# Mutations in a minibinder against GrpE

The target was protein GrpE from Candidatus Berkelbacteria.

Target sequence: MTPKKKLNDNEIDKLKKELAEIKTKLETAENSRKRLAADYSNLERRMHDDRAVLEERTLAHWLHKLFPVLDNFYRASTHAPTISLDDDQTTLSEEAFQKIHAYFEGLRQIEKQLETIVADAGLTRIPTQGAHFDHNLHEAISYEACDLPAETVIDEIESGWMLKGKVIKPAKVRVSKG

Starting binder sequence: SIFEAFEGLFESFIELMGDILEGKPSPDEVLLKLIDIYETFKENKGVAEKLEKKLRRRRRRDDDDDDDDDDD

Structure prediction before any mutation:
């Protein structure tokens, strides 16, 4: 009963505990979603021309877009390689490789979903390469000598984002000295 | 591990949805959290892609036919 070679038994127990915690959060989210749906239905009936209805619809709209992402996160989690202890570096069987590949494909789908949600919300990426440096949009990480005119953004180190004309996060860039 | 990093992102997403269902964040706060999750996801995806490429090489080694042709 003492799994000496199995420090992994503690990891398995930890993973089971974390999974139970996630399942509990999902149950809480489901109950809250059900209550919100009921509240949304009542409010929609009474308040078509009220600004409060518009705000509740915005929240419900976000939930509608986020639940498919949650489903994909959950699905990817269940496909996570059960050999999270694959420090066994011997051979990666075709079956193990296919499971890992499927996991990464799931992650690509999630990233695409998040990208779509971000774009649909009205978020736009701050233009960087070749743009004129603007301290309202950009944060200069470094100034470098190069062929571009002075105060031209050379490249982007970290993306920046705007929401309907307001900067949420400035782009981190390298700027030309000229 | 990269699996742990993505599990952490899953937990962050669950927490965000729970907060939304409890009416805690404003719409703007939701968007800021989504950006944070999205960008962290993109950073970890780059690492995951490198790992997948390495794992593909291990699979090729099981096919055993080529030694060091395409290595850089």

All structures and binding outcomes described here came from computational prediction, and none was measured.

## Variant 1: F41R

F41R made the modelled interaction much weaker than that of the starting design, which served as the first reference. On the binder's second helix, F41 had rested against target F73, L107, I110 and E111, whereas the variant could not be placed reliably on the target. Burying a charge in this mostly nonpolar patch was probably too costly, and the mutation was dropped.

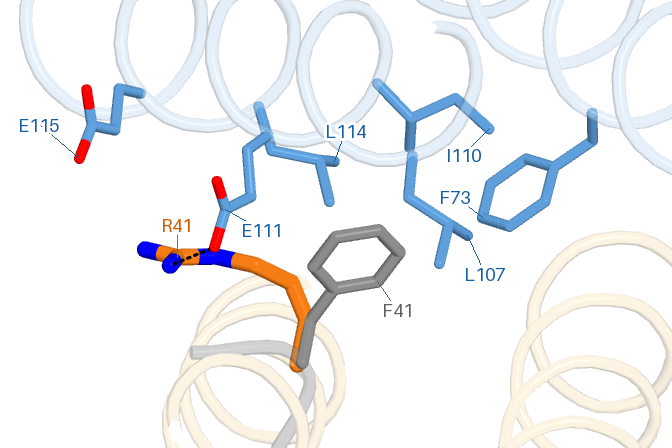
F41R, with the old side chain in gray, the new one in orange, and target residues including F73, L107, I110 and E111 in blue. In every panel, a dashed line is a polar contact in that particular model; the text counts only contacts that most of the models share.

## Variant 2: F13Y

F13Y was predicted to be harmless but no better, so the reference stood. Like phenylalanine, tyrosine at this first-helix position lay against target L66, V69, L70 and F73, and it added a hydrogen bond to the backbone of target L66. That bond may only have repaid the cost of taking the hydroxyl out of water.

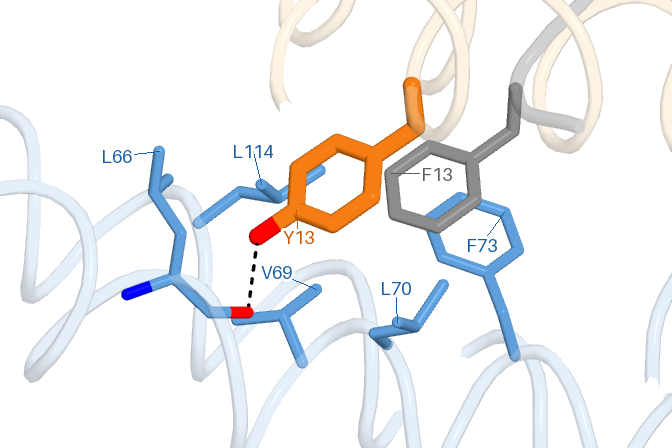
F13Y beside target L66, V69, L70 and F73.

## Variant 3: I20R and E39R

Together, I20R and E39R brought a large predicted loss and were discarded. Binder I20 had touched target L59 and L63, while binder E39 had hydrogen-bonded to target S159 and W161 and formed a salt bridge with K169. The variant had no dependable bound structure. Either a charge among the leucines or an arginine facing the lysine could have been responsible.

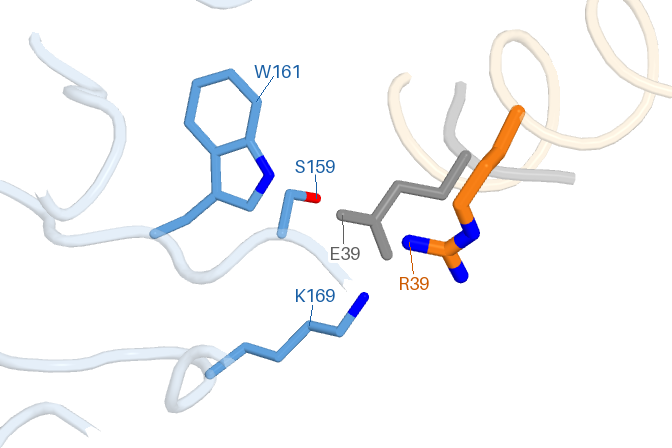
E39R near target S159, W161 and K169, with the variant superimposed on the reference pose.

## Variant 4: I20V and Y38N

With I20V and Y38N, the design was far less likely to bind, by the model, and neither was kept. Its position on the target became uncertain. Valine shortened a side chain that had met target L59 and L63, and asparagine removed a ring that had covered target L114, E115 and W161. Losing the ring was the more drastic chemical change, but the effects were not separated.

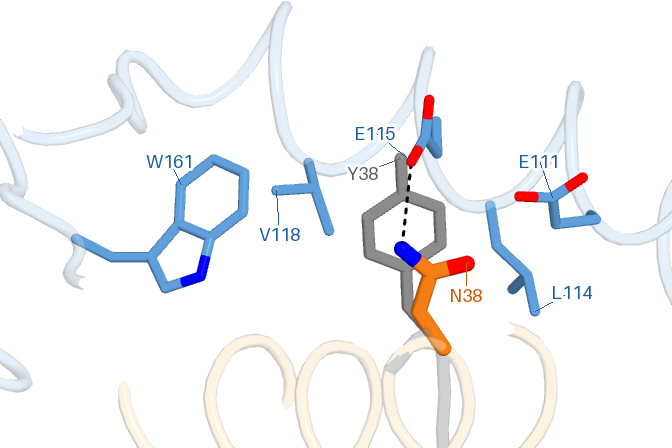
Y38N with target L114, E115, V118 and W161.

## Variant 5: L51N and R58K

The modelled interaction weakened with L51N and R58K, leaving the reference unchanged. Binder L51 had grazed target F104, but asparagine found no lasting partner. Binder R58 had leaned on target L92, whereas lysine only brushed T90. Binder F10 also lost target S77. Looser packing along the second helix was a plausible cause, through either mutation or both.

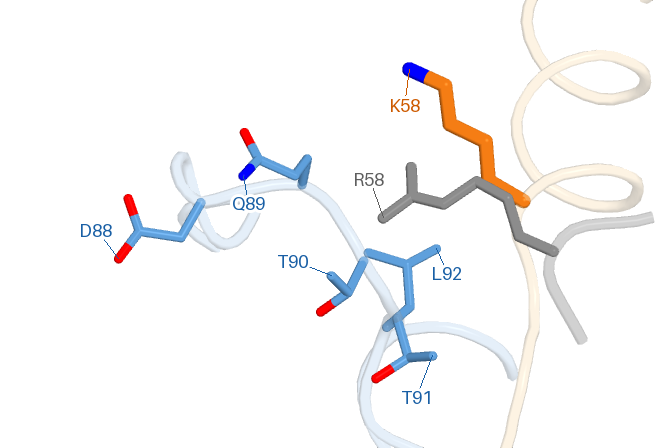
R58K beside the target stretch from D88 to L92.

## Variant 6: F13L and R59L

F13L with R59L left predicted binding about the same, and the pair was not adopted. Binder L13 retained target L66, V69, L70 and F73, suggesting that a ring was not essential there. Binder L59 gave up the arginine's salt bridge with target E94 but lay against E94 and F97. Elsewhere, binder L9 gained target F73, while binder P27 and L34 lost target T58 and L66, respectively.

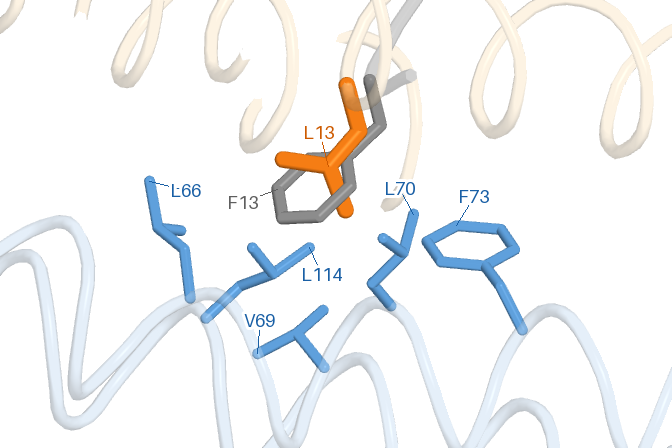
F13L among target L66, V69, L70 and F73.

## Variant 7: E52G and L55R

The combination of E52G and L55R was predicted to be harmful and was set aside. Glycine lost binder E52's hydrogen bond to target H101, salt bridge with R108 and contact with F104. Binder L55 had nestled against target L92 and I100, but arginine only skimmed L92. Binder R59 also disengaged from target E94 and F97. These losses, perhaps with glycine's tendency to loosen helices, could explain the result.

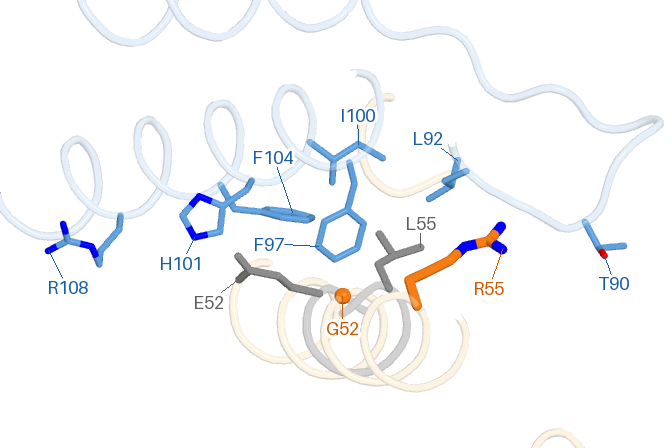
L55R and E52G facing target L92, I100, H101, F104 and R108.

## Variant 8: D62Y

D62Y made no appreciable difference to the modelled interaction and was not retained. Far along the binder's second helix, neither aspartate nor tyrosine made persistent contact with the target, so the added ring presumably had nothing to contribute.

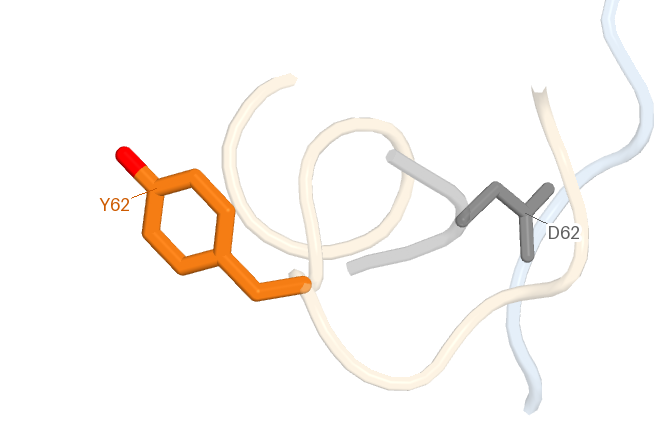
D62Y, with the old binder superimposed on the new pose and no target residue near enough to draw.

## Variant 9: F10P

F10P produced a predicted loss and was rejected. Binder F10 had spanned target L70, F73, Y74 and S77, of which proline reached only F73. Other contacts shifted too: binder F13 exchanged target L70 for L114, and binder E52 lost its hydrogen bond to target H101. Because proline cannot donate a backbone hydrogen bond, distortion of the first helix may have mattered more than the missing ring.

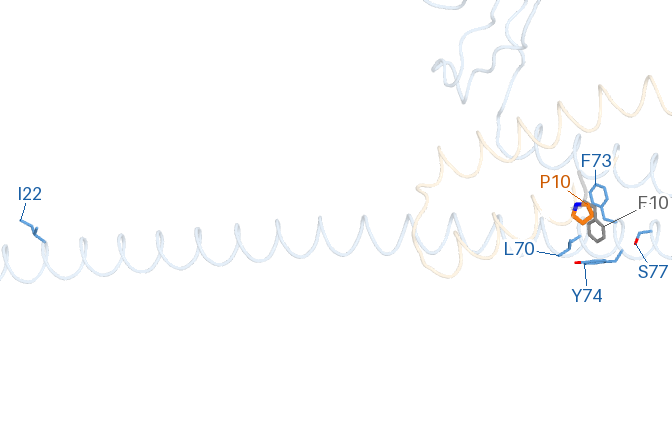
F10P with target L70, F73, Y74 and S77.

## Variant 10: F3H and L55F

By the model, F3H and L55F together made binding less likely, so the reference remained. Binder F3 had sat against target P81 and Y103, while the more polar histidine met A80 instead. Binder F55 kept target L92 and I100 and added L85, but binder R56 came near the like-charged target R108. Poorer packing at position 3 or crowding at 55 might have been the cause.

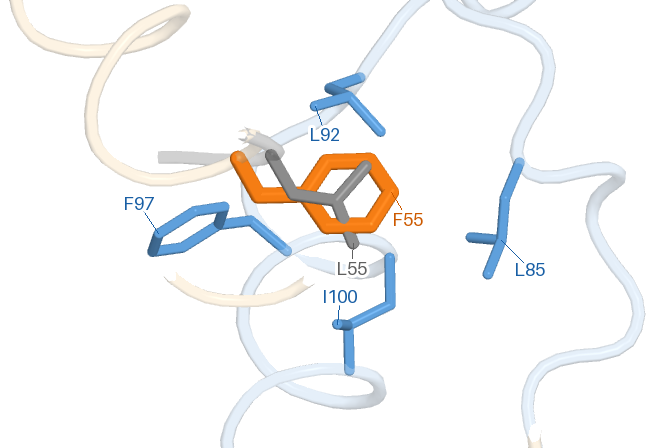
L55F among target L85, L92, F97 and I100.

## Variant 11: L21Q and R59L

L21Q with R59L strengthened the modelled interaction, and this variant became the reference. Binder Q21 touched target L63, as leucine had. Binder L59 stayed against target F97, a reasonable partner for a nonpolar side chain, without the salt bridge to E94. Binder F3 gained target F104, and binder E52 gained target F97. Those additions may have helped, but neither mutation could be credited alone, and R59L had brought no gain alongside F13L.

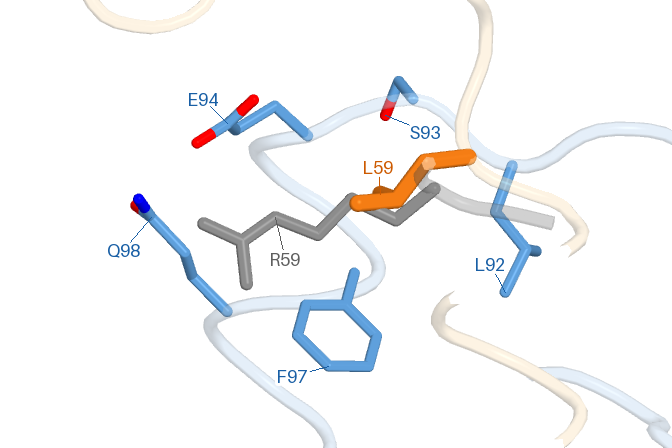
R59L near target L92, E94 and F97.

## Variant 12: F13W and E52D

Against the new reference, F13W and E52D gave a predicted loss and were dropped. Binder W13 kept the phenylalanine's partners, adding target L114 and a hydrogen bond to the backbone of target L66. Binder D52 held target F104 but lost F97, the H101 hydrogen bond and the R108 salt bridge. Aspartate's shorter reach offered one explanation, though tryptophan's bulk could not be excluded.

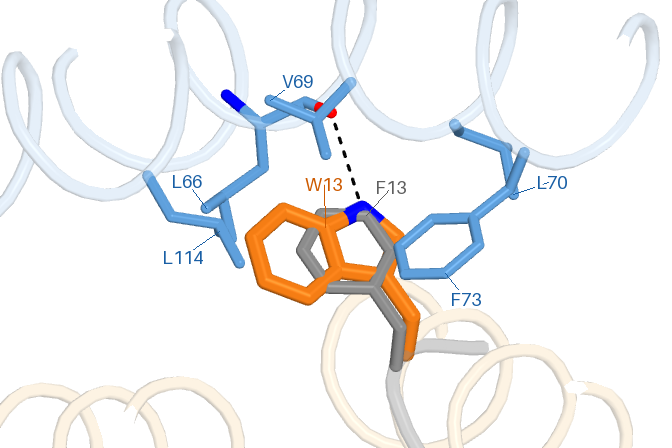
F13W surrounded by target L66, V69, L70, F73 and L114.

## Variant 13: L9F and E39Q

L9F plus E39Q was predicted to be harmful, and neither was carried forward. Binder F9 settled against target F73, which leucine had only grazed. Binder Q39 rested on target W161, where glutamate in this reference had made glancing contact with R125, S159 and W161. Although binder L55 lost target F97, the contacts did not clearly explain the outcome.

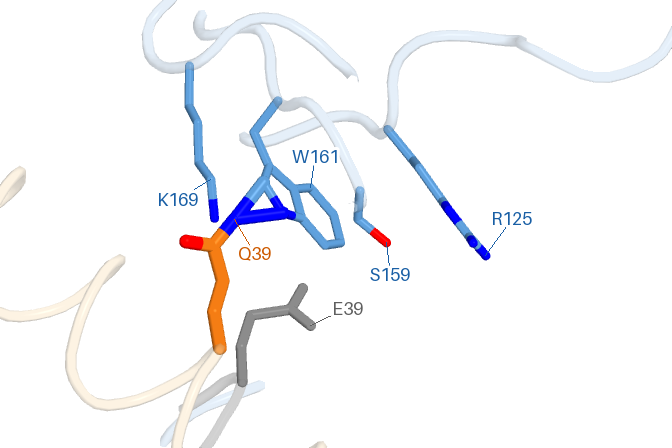
E39Q beside target R125, S159, W161 and K169.

## Variant 14: E39K

Predicted binding held steady with E39K, and the reference was kept. Lysine replaced the glutamate's light contacts with a firmer one to target W161, but approached the positive target K169. The two effects may have cancelled. Tolerance of this charge reversal cast suspicion on I20R in variant 3, although the side chain at 39 and the reference both differed.

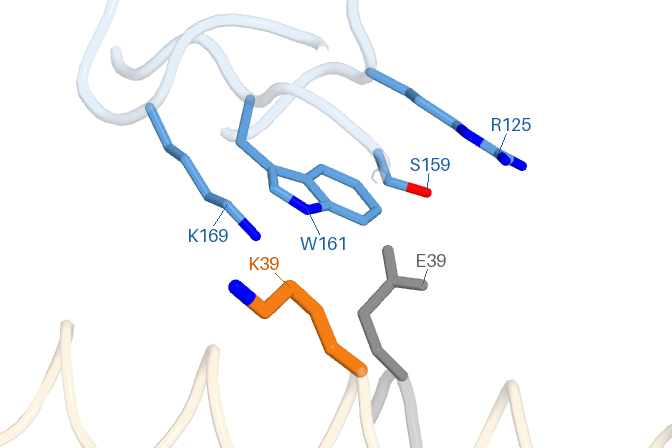
E39K with target R125, S159, W161 and K169.

## Variant 15: K45M

K45M yielded a predicted gain and joined L21Q and R59L in the reference. On the binder's second helix, K45 had contacted target R108 and formed a salt bridge with E111. Methionine lost the bridge, remained against both residues and also reached target L107. Better nonpolar packing, and removal of a positive charge beside target R108, probably outweighed the lost ion pair.

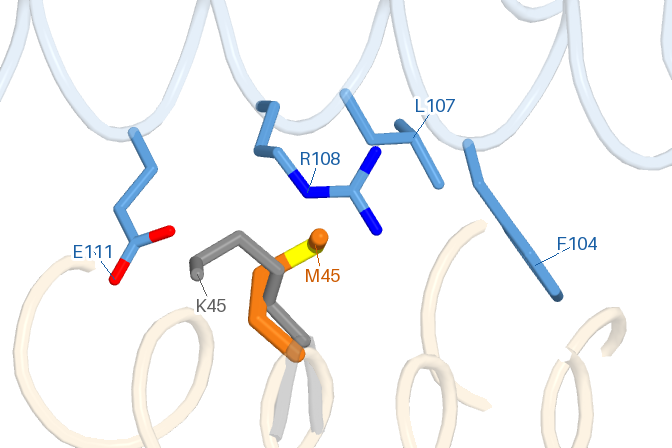
K45M facing target F104, L107, R108 and E111.

## Variant 16: F10R and G46R

F10R and G46R were together predicted to be harmless, without improving on the reference. Binder R10 kept target F73 but lost Y74 and S77, while binder I14 picked up target L70. Binder G46 had lacked a consistent partner, and arginine there sat near the positive target R125. The contacts did not show why these apparent drawbacks were tolerated.

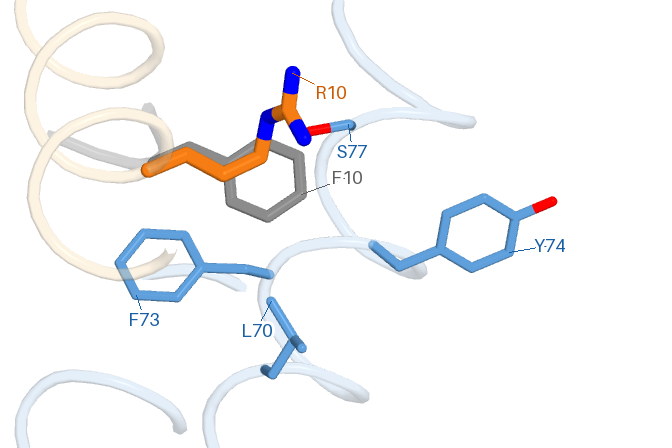
F10R, from the double mutant, near target L70, F73, Y74 and S77.

## Variant 17: F10R

On its own, F10R left the modelled interaction essentially unchanged and was not adopted. Arginine again touched only target F73, giving up Y74 and S77. Elsewhere, binder E39 gained a salt bridge with target R125, and binder R58 lost a hydrogen bond to the backbone of target D87. Proline had likewise kept only F73, so its predicted loss, on an earlier reference, more likely reflected backbone disruption.

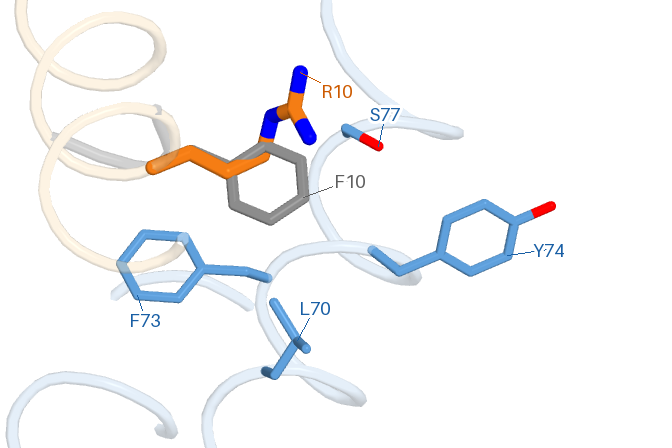
F10R alone beside target L70, F73, Y74 and S77.

## Variant 18: I20F and A48V

With I20F and A48V, the design was about as likely to bind, by the model, and the reference stood. Binder F20 kept target L59 and traded L63 for W62, while binder V48 met target F104 as alanine had. Binder L51 gained target F104, but binder V30 lost target W62, among other shifts. Both sites seemed to accept a larger nonpolar side chain without net benefit.

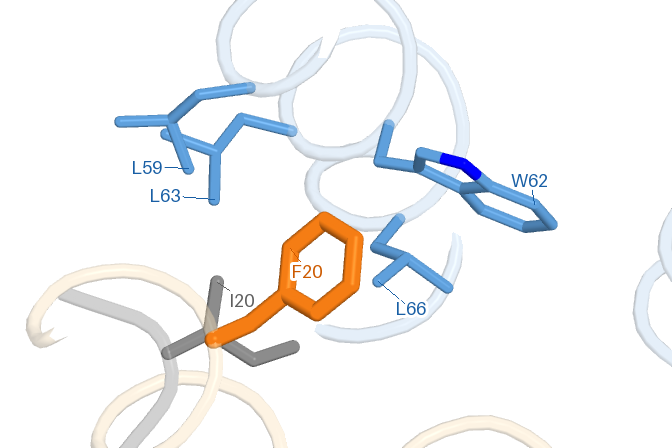
I20F among target L59, W62, L63 and L66.

## The final design and what the target favored

The best design was variant 15, carrying L21Q, K45M and R59L. It showed a large predicted gain over the start, and its interface was modelled with confidence.

Final binder sequence: SIFEAFEGLFESFIELMGDIQEGKPSPDEVLLKLIDIYETFKENMGVAEKLEKKLRRRLRRDDDDDDDDDDD

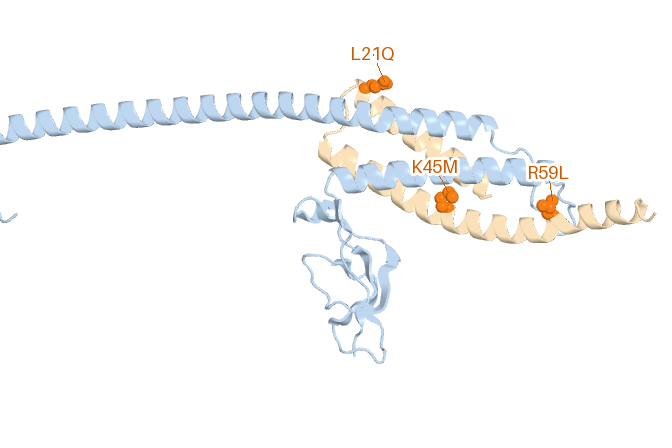
The final complex, with the target in pale blue, the binder in pale orange and side chains that differ from the start as orange spheres.

The predictions favored a largely nonpolar face spread over both binder helices. On the first, F3 met target P81, L85, Y103 and F104, while F13, M17 and I20 covered the target helix from L59 to F73. On the second, Y38 lay against target L114, V118 and W161, and F41 against target F73, L107 and I110. Single mutations gave the clearest support for keeping F41 nonpolar and for methionine over lysine at binder position 45.

Paired mutations suggested, less firmly, keeping binder F3 and Y38, a nonpolar residue at 20, leucines at 51 and 55, and a glutamate at 52 long enough to reach target H101 and R108. Binder Q21 and L59 were favored as a pair. The model tolerated tyrosine or leucine at binder position 13, arginine at 10, lysine at 39 and tyrosine at 62. It disfavored arginine at 41, proline within the first helix, and combinations that shortened binder Y38 or E52 or put a charge at 20 or 55.